# Single-Residue Variants of a Minibinder Against a Cyanophyceae STAS Domain-Containing Protein

The target was the STAS domain-containing protein from Cyanophyceae.

Target sequence: MNILLRPQRNLDIKGASLLQQKILNLMPIPEHSVWVIDLIEVNTIDHFGLTALVAIRKVARQHQCRLFLLNMKPSVRSMLEITELDLEFDEIDSLEYAFDAKIHLVLC

Starting minibinder sequence: DPIRKRIYSLQLTAEAFKYLMRPLQSRIDRRAAAGDDDQALGNAVKTLHAQLASSLKDVQAEIAELKKLIN

Predicted starting complex, target first:
Amino acid sequence: MNILLRPQRNLDIKGASLLQQKILNLMPIPEHSVWVIDLIEVNTIDHFGLTALVAIRKVARQHQCRLFLLNMKPSVRSMLEITELDLEFDEIDSLEYAFDAKIHLVLC
Amino acid sequence: DPIRKRIYSLQLTAEAFKYLMRPLQSRIDRRAAAGDDDQALGNAVKTLHAQLASSLKDVQAEIAELKKLIN
Repeated sequence: MNILLRPQRNLDIKGASLLQQKILNLMPIPEHSVWVIDLIEVNTIDHFGLTALVAIRKVARQHQCRLFLLNMKPSVRSMLEITELDLEFDEIDSLEYAFDAKIHLVLC
Repeated sequence: DPIRKRIYSLQLTAEAFKYLMRPLQSRIDRRAAAGDDDQALGNAVKTLHAQLASSLKDVQAEIAELKKLIN
């Protein structure tokens, strides 16, 4: 099952909690699934948001799933760079790259 | 069980805080050893590390409280 997660708010304490909770509520997800976090609506991220991304990456790896970030804005990229996370996450340019199967949109 | 799910979620968060703090601490140590800093970047790194440390303490306290609720 391929998932597109689209946070509907900035990744602060509440936005980070909603994103992480939504993924955990979707478990179990089939191994080798593709997860995309679509950041199109995210203008800022703080340390809570960064921790949510790290936690989600860990869960994805535990389930042999691939995690991609999509539509990252410069403000979010800067925070990833400060924490050296920019090299730990794969970015994609479009959904076509990530999907050769159906995708399930999850608003969070 | 909602309480156990919350504990698991908070444990993931706590581990992620620790994960983020390690490279920030390493950067702080390397910059101090080199004796030369971009002052703005160095301040941002230290601030973020302090925020993570404070939030880790809060999450660990919440985990401890929730563990009292399970039998």

All structures and all changes in binding described here were computed; none was measured in the laboratory.

## E15D

Introduced into the template, here the starting design, the replacement of E with D at position 15 was predicted to produce no net change in binding. Position 15 lies in the binder's helix 1. E15 made only marginal contact with the target's K58, whereas D15 formed a salt bridge with it. Both side chains are negatively charged, so the character of the position was preserved, and the added salt bridge brought no predicted benefit. The starting design remained the template.

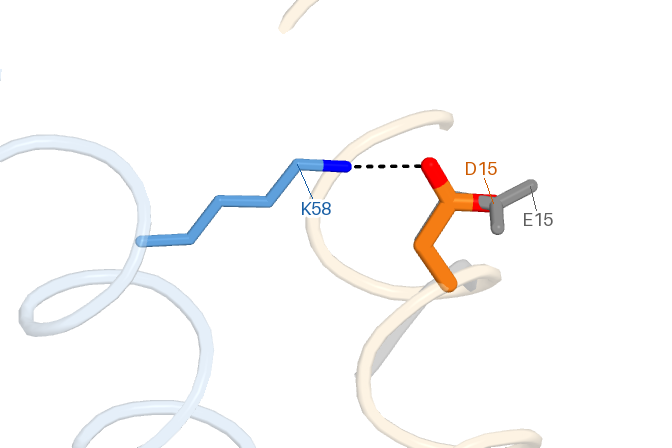
Close-up of E15D with target residue K58; the old side chain is gray, the new one orange and the target's residue blue. Throughout, dashed lines are the polar contacts of just the one model drawn; the discussion ignores those that don't recur across predictions.

## L20I

With L replaced by I at position 20, the variant was predicted to outperform the template. This helix 1 residue sat against the target's L50, T51, V54, T83 and L85, and isoleucine touched the same residues. Elsewhere, the binder's L48 lost its contact with the target's M79. The two side chains are equally greasy and similar in size, and the contacts do not explain the gain. I20 was carried forward into the template.

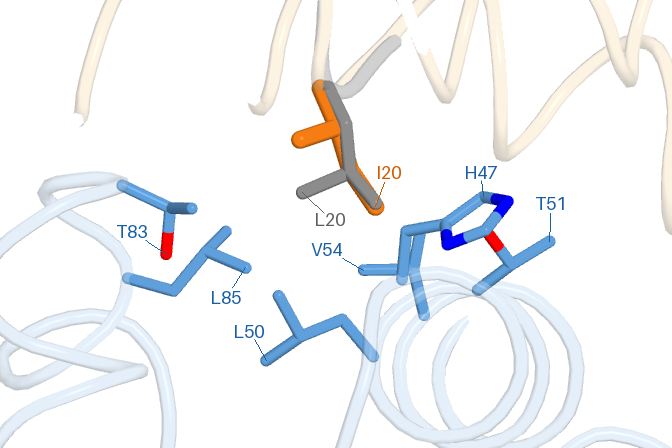
Close-up of L20I with target residues H47, L50, T51, V54, T83 and L85.

## L48T

If L gave way to T at position 48, the template was expected to be matched as a binder of the target. Position 48 is in helix 2, where leucine contacted the target's H47 and T83. The smaller, more polar threonine touched M79 instead, while the binder's F17 gained a contact with H47. That new contact may have offset what L48 gave up. The template kept L48.

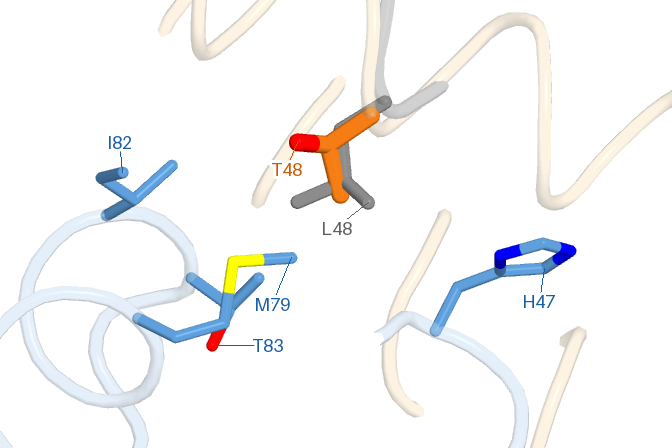
Close-up of L48T with target residues H47, M79, I82 and T83.

## L12A

For the replacement of L with A at position 12, the predicted verdict was severe impairment. L12, in helix 1, packed against the target's L24 and V59; A12 held no lasting contact with the target. The hydrogen bonds from the binder's S9 and T13 to the target's Q20 also disappeared, although P23 gained contact with E84 and L48 with M79. Alanine was probably too small to fill the space leucine had occupied between nonpolar neighbors. L12 was retained.

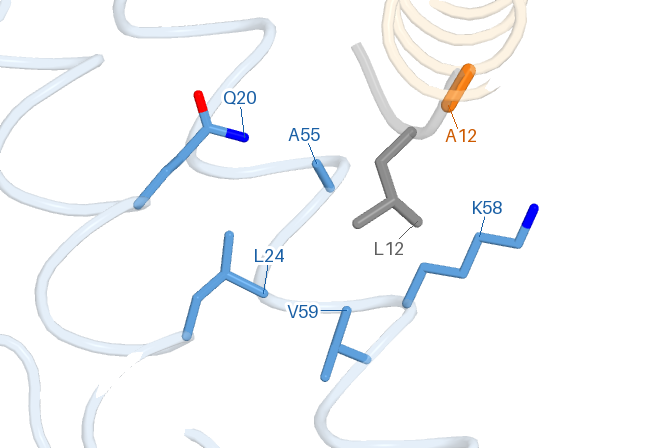
Close-up of L12A with target residues Q20, L24, A55, K58 and V59.

## R27E

Introduced into the template, R to E at position 27 was predicted to produce a large loss in binding. In helix 1, the R27 side chain had hydrogen-bonded to the backbone of the target's I82 and formed a salt bridge with E84. E27 kept neither interaction, and the binder's R30 lost its own salt bridge with E84. New contacts from the binder's L41 and V45 to I82 did not compensate. The likely reason is charge: glutamate would repel the target's E84, where arginine had attracted it. The template kept R27.

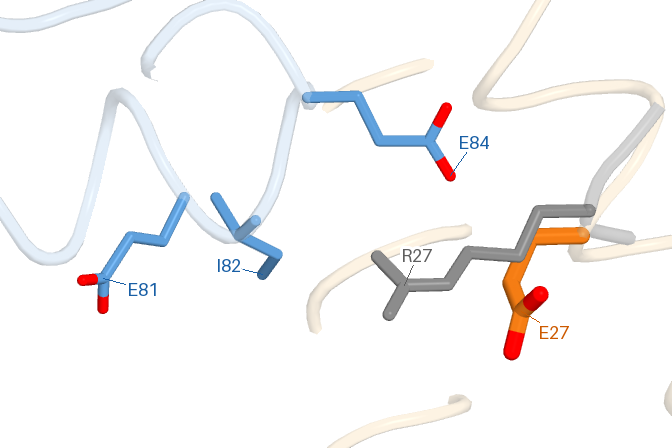
Close-up of R27E with target residues E81, I82 and E84.

## S55L

With S replaced by L at position 55, the variant was predicted to underperform the template by a wide margin. S55, in helix 2, had hydrogen-bonded to the target's H47 and rested against F48. L55 retained only the contact with F48. Among the wider shifts, the binder's F17 lost F48 and I20 lost L85, while Y19 gained L85. Leucine's side chain cannot form a hydrogen bond, which probably contributed to the loss beside the polar histidine. Serine stayed in place.

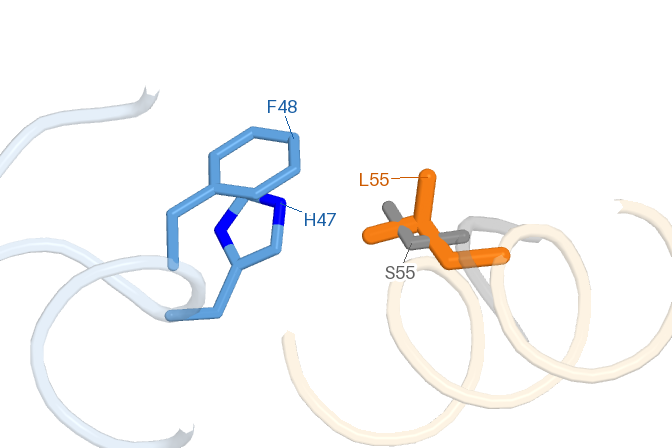
Close-up of S55L with target residues H47 and F48.

## A16M

If A gave way to M at position 16, the template was expected to remain much the better binder of the target. A16, in helix 1, lay against the target's T51, V54 and A55; M16 kept T51 and A55 but not V54. The binder's S9 lost its hydrogen bonds to Q20, and L12 lost its contact with L24. Methionine is much larger than alanine, so crowding at this close contact is a plausible cause. A16 was retained.

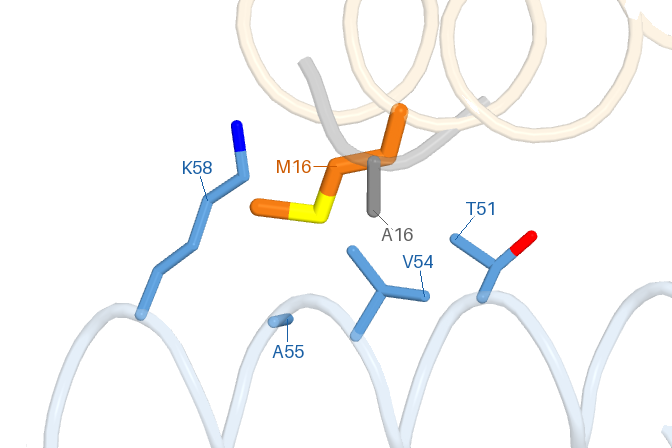
Close-up of A16M with target residues T51, V54, A55 and K58.

## L41V

For the replacement of L with V at position 41, the predicted verdict was no change. This helix 2 residue had no lasting contact with the target, either as leucine or as the slightly smaller valine. With nothing at the interface altered, a neutral result was unsurprising. The template was left as it was.

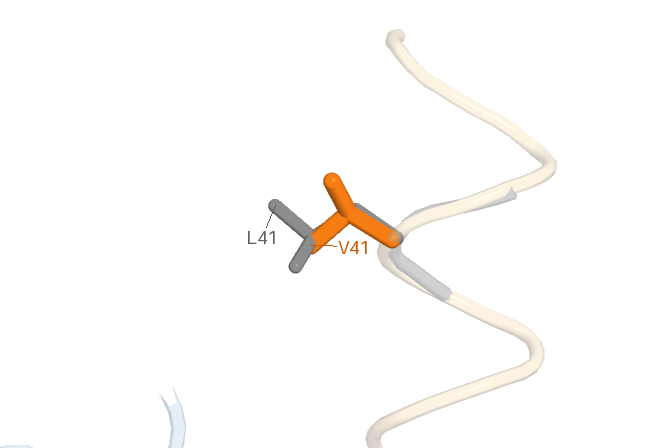
Close-up of L41V, with no target residue close enough to be drawn.

## Q51R

Introduced into the template, Q to R at position 51 was predicted to produce no net change in binding. Q51, in helix 2, contacted the target's H47, and so did R51. The binder's F17 also picked up a contact with H47. Glutamine is neutral and arginine positively charged, but both are long and polar, which may be why the exchange was tolerated. The template kept Q51.

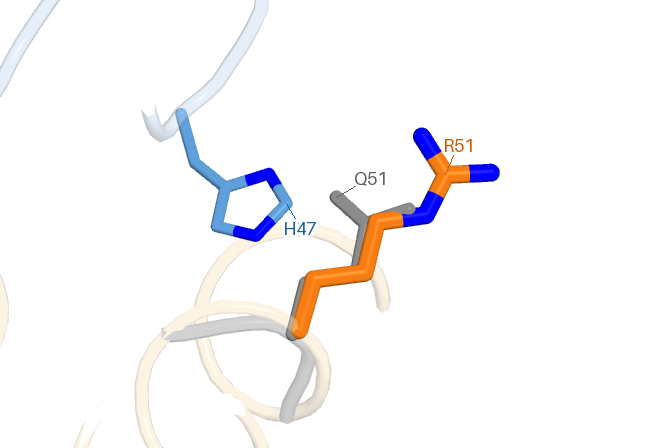
Close-up of Q51R with target residue H47.

## L69M

With L replaced by M at position 69, the variant was predicted to perform like the template. The position lies near the end of helix 2, and neither leucine nor methionine held a lasting contact with the target. The exchange swapped one nonpolar side chain for another away from the interface. L69 was kept.

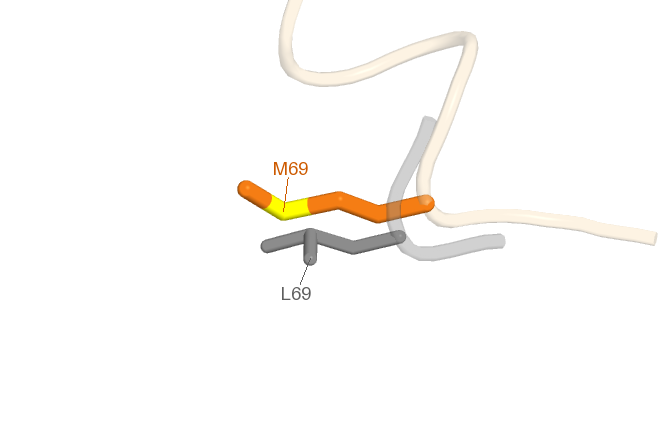
Close-up of L69M, with no target residue close enough to be drawn.

## F17L

If F gave way to L at position 17, the template was expected to be outperformed as a binder of the target. F17, in helix 1, had packed against the target's F48 and T51, while L17 touched only T51. The binder's T13 also lost T51, and S55 lost its contact with F48. Leucine is nonpolar like phenylalanine, but smaller and not aromatic. Since the listed contacts shrank, they do not explain the gain. L17 entered the template.

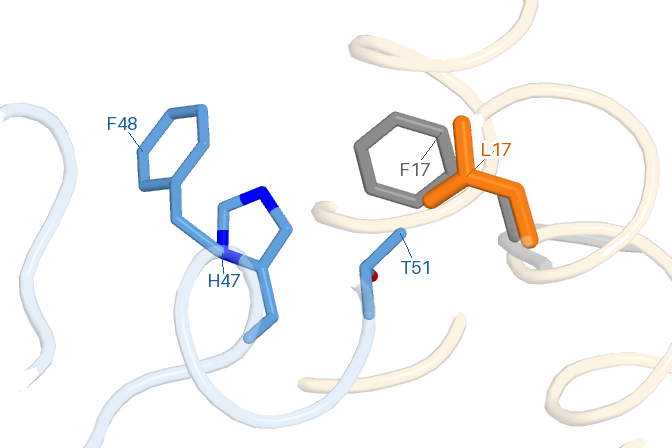
Close-up of F17L with target residues H47, F48 and T51.

## P23K

For the replacement of P with K at position 23, the predicted verdict was improvement. P23, in helix 1, had no lasting contact with the target. K23 packed against E84 and L85 and formed a salt bridge with E88. The binder's R27 gained a hydrogen bond to the backbone of E81 and a packing contact with E84, while Y19 lost V54. The gain probably reflects a longer side chain reaching a surface that proline had left uncovered. K23 was carried forward.

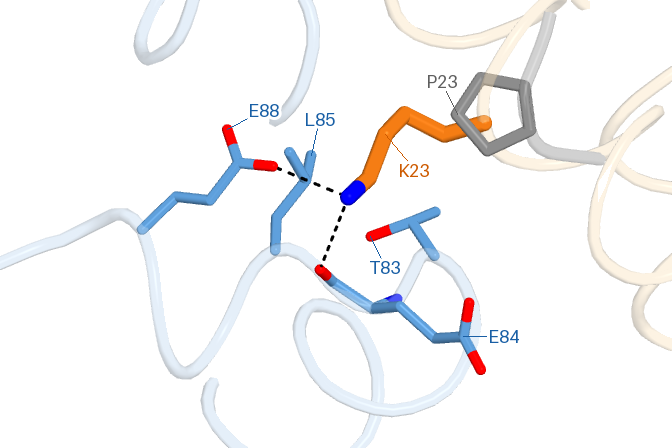
Close-up of P23K with target residues T83, E84, L85 and E88.

## L17F

Introduced into the template, L to F at position 17 was predicted to produce no net change in binding. This replacement restored the original phenylalanine, now alongside K23. F17 regained the contact with the target's F48 and kept T51; the binder's T13, I20 and S55 also regained contacts with T51, L85 and F48, respectively. Those additions brought no predicted advantage, so the earlier preference for leucine did not reappear as a loss here. The template kept L17.

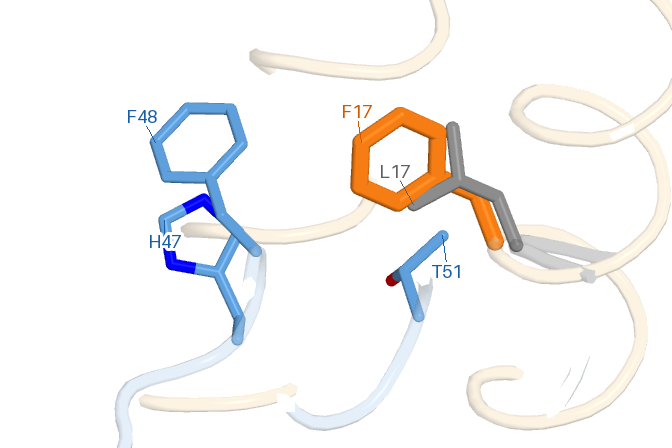
Close-up of L17F with target residues H47, F48 and T51.

## K23L

With K replaced by L at position 23, the variant was predicted to perform like the template. K23 had contacted the target's E84 and L85 and formed a salt bridge with E88; L23 held on to L85 alone. The binder's I20 gained a contact with L85. Packing on nonpolar L85 may have made up for the lost charge pairing, which therefore did not appear essential. K23 stayed.

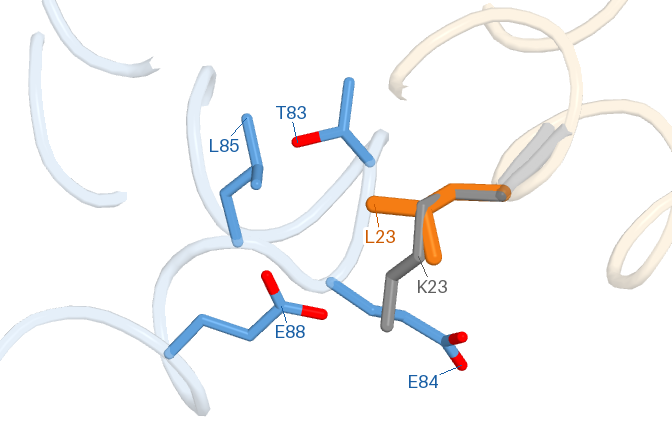
Close-up of K23L with target residues T83, E84, L85 and E88.

## Y19H

If Y gave way to H at position 19, the template was expected to be matched as a binder of the target. Y19, in helix 1, hydrogen-bonded to the target's E88 and packed against it. H19 preserved both interactions and added a contact with V54. Both side chains are aromatic and able to hydrogen-bond, which fits the neutral prediction. Y19 was retained.

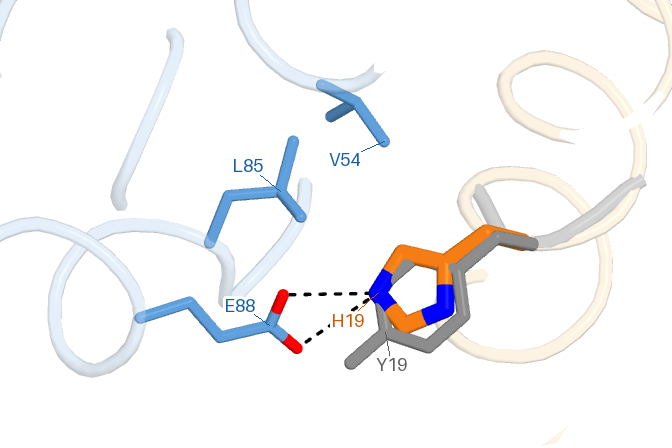
Close-up of Y19H with target residues V54, L85 and E88.

## H49Y

For the replacement of H with Y at position 49, the predicted verdict was no change. Neither side chain at this helix 2 position had a lasting contact with the target. The binder's Y19, I20 and L24 gained contacts with V54, L85 and I82, respectively, but these shifts brought no predicted benefit. The template kept H49.

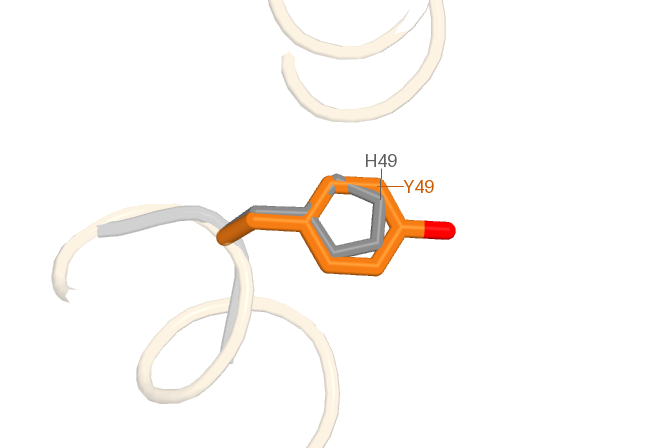
Close-up of H49Y, with no target residue close enough to be drawn.

## I20L

Introduced into the template, I to L at position 20 was predicted to produce no net change in binding. I20 packed against the target's L50, T51, V54 and T83; L20, the original residue, covered these and L85. K23 also gained a hydrogen bond to the backbone of T83, and L24 a contact with I82. Both side chains suited this nonpolar surface, and the earlier advantage of isoleucine was not evident in this background. I20 remained.

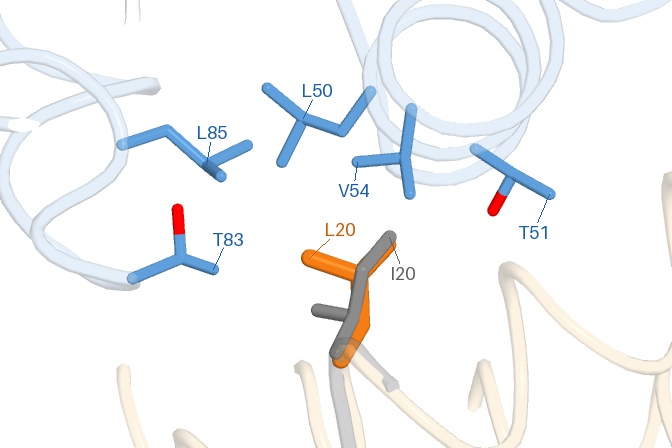
Close-up of I20L with target residues L50, T51, V54, T83 and L85.

## Final Design

The best design combined L20I, F17L and P23K, and was predicted to bind far better than the starting design.

Final minibinder sequence: DPIRKRIYSLQLTAEALKYIMRKLQSRIDRRAAAGDDDQALGNAVKTLHAQLASSLKDVQAEIAELKKLIN

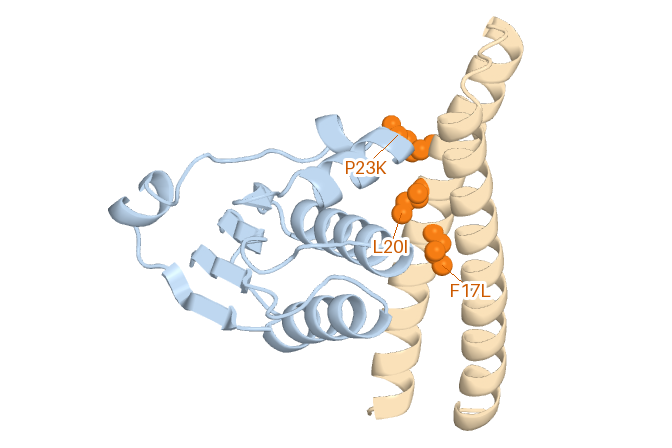
The whole final complex, with the target pale blue, the binder pale orange and the side chains that differ from the start shown as orange spheres.

## What This Target Wants from a Binder

The predictions favored a helix 1 that presents nonpolar side chains to the target's L24, T51, V54 and V59, with positive charge near E84. Position 12 needed the bulk of leucine rather than alanine, and position 16 favored small alanine over methionine. Position 27 called for arginine; a negative charge there should be avoided.

Position 20 suited either isoleucine or leucine, and position 17 either leucine or phenylalanine. In both cases the initial gain had no counterpart when the change was later reversed, so the preference is uncertain. At position 23, lysine was favored over proline, but leucine matched lysine, so reach toward L85 may matter more than charge.

In helix 2, serine at position 55 was favored beside H47, and leucine there should be avoided. Positions 48 and 51 tolerated a change of side chain, as did position 19 in helix 1 when the hydrogen bond to E88 was kept. S9, T13, L24, R30 and L52 also contacted the target but were never varied, so their importance remains untested. Replacements at positions 41, 49 and 69, away from the interface, offered no predicted gain.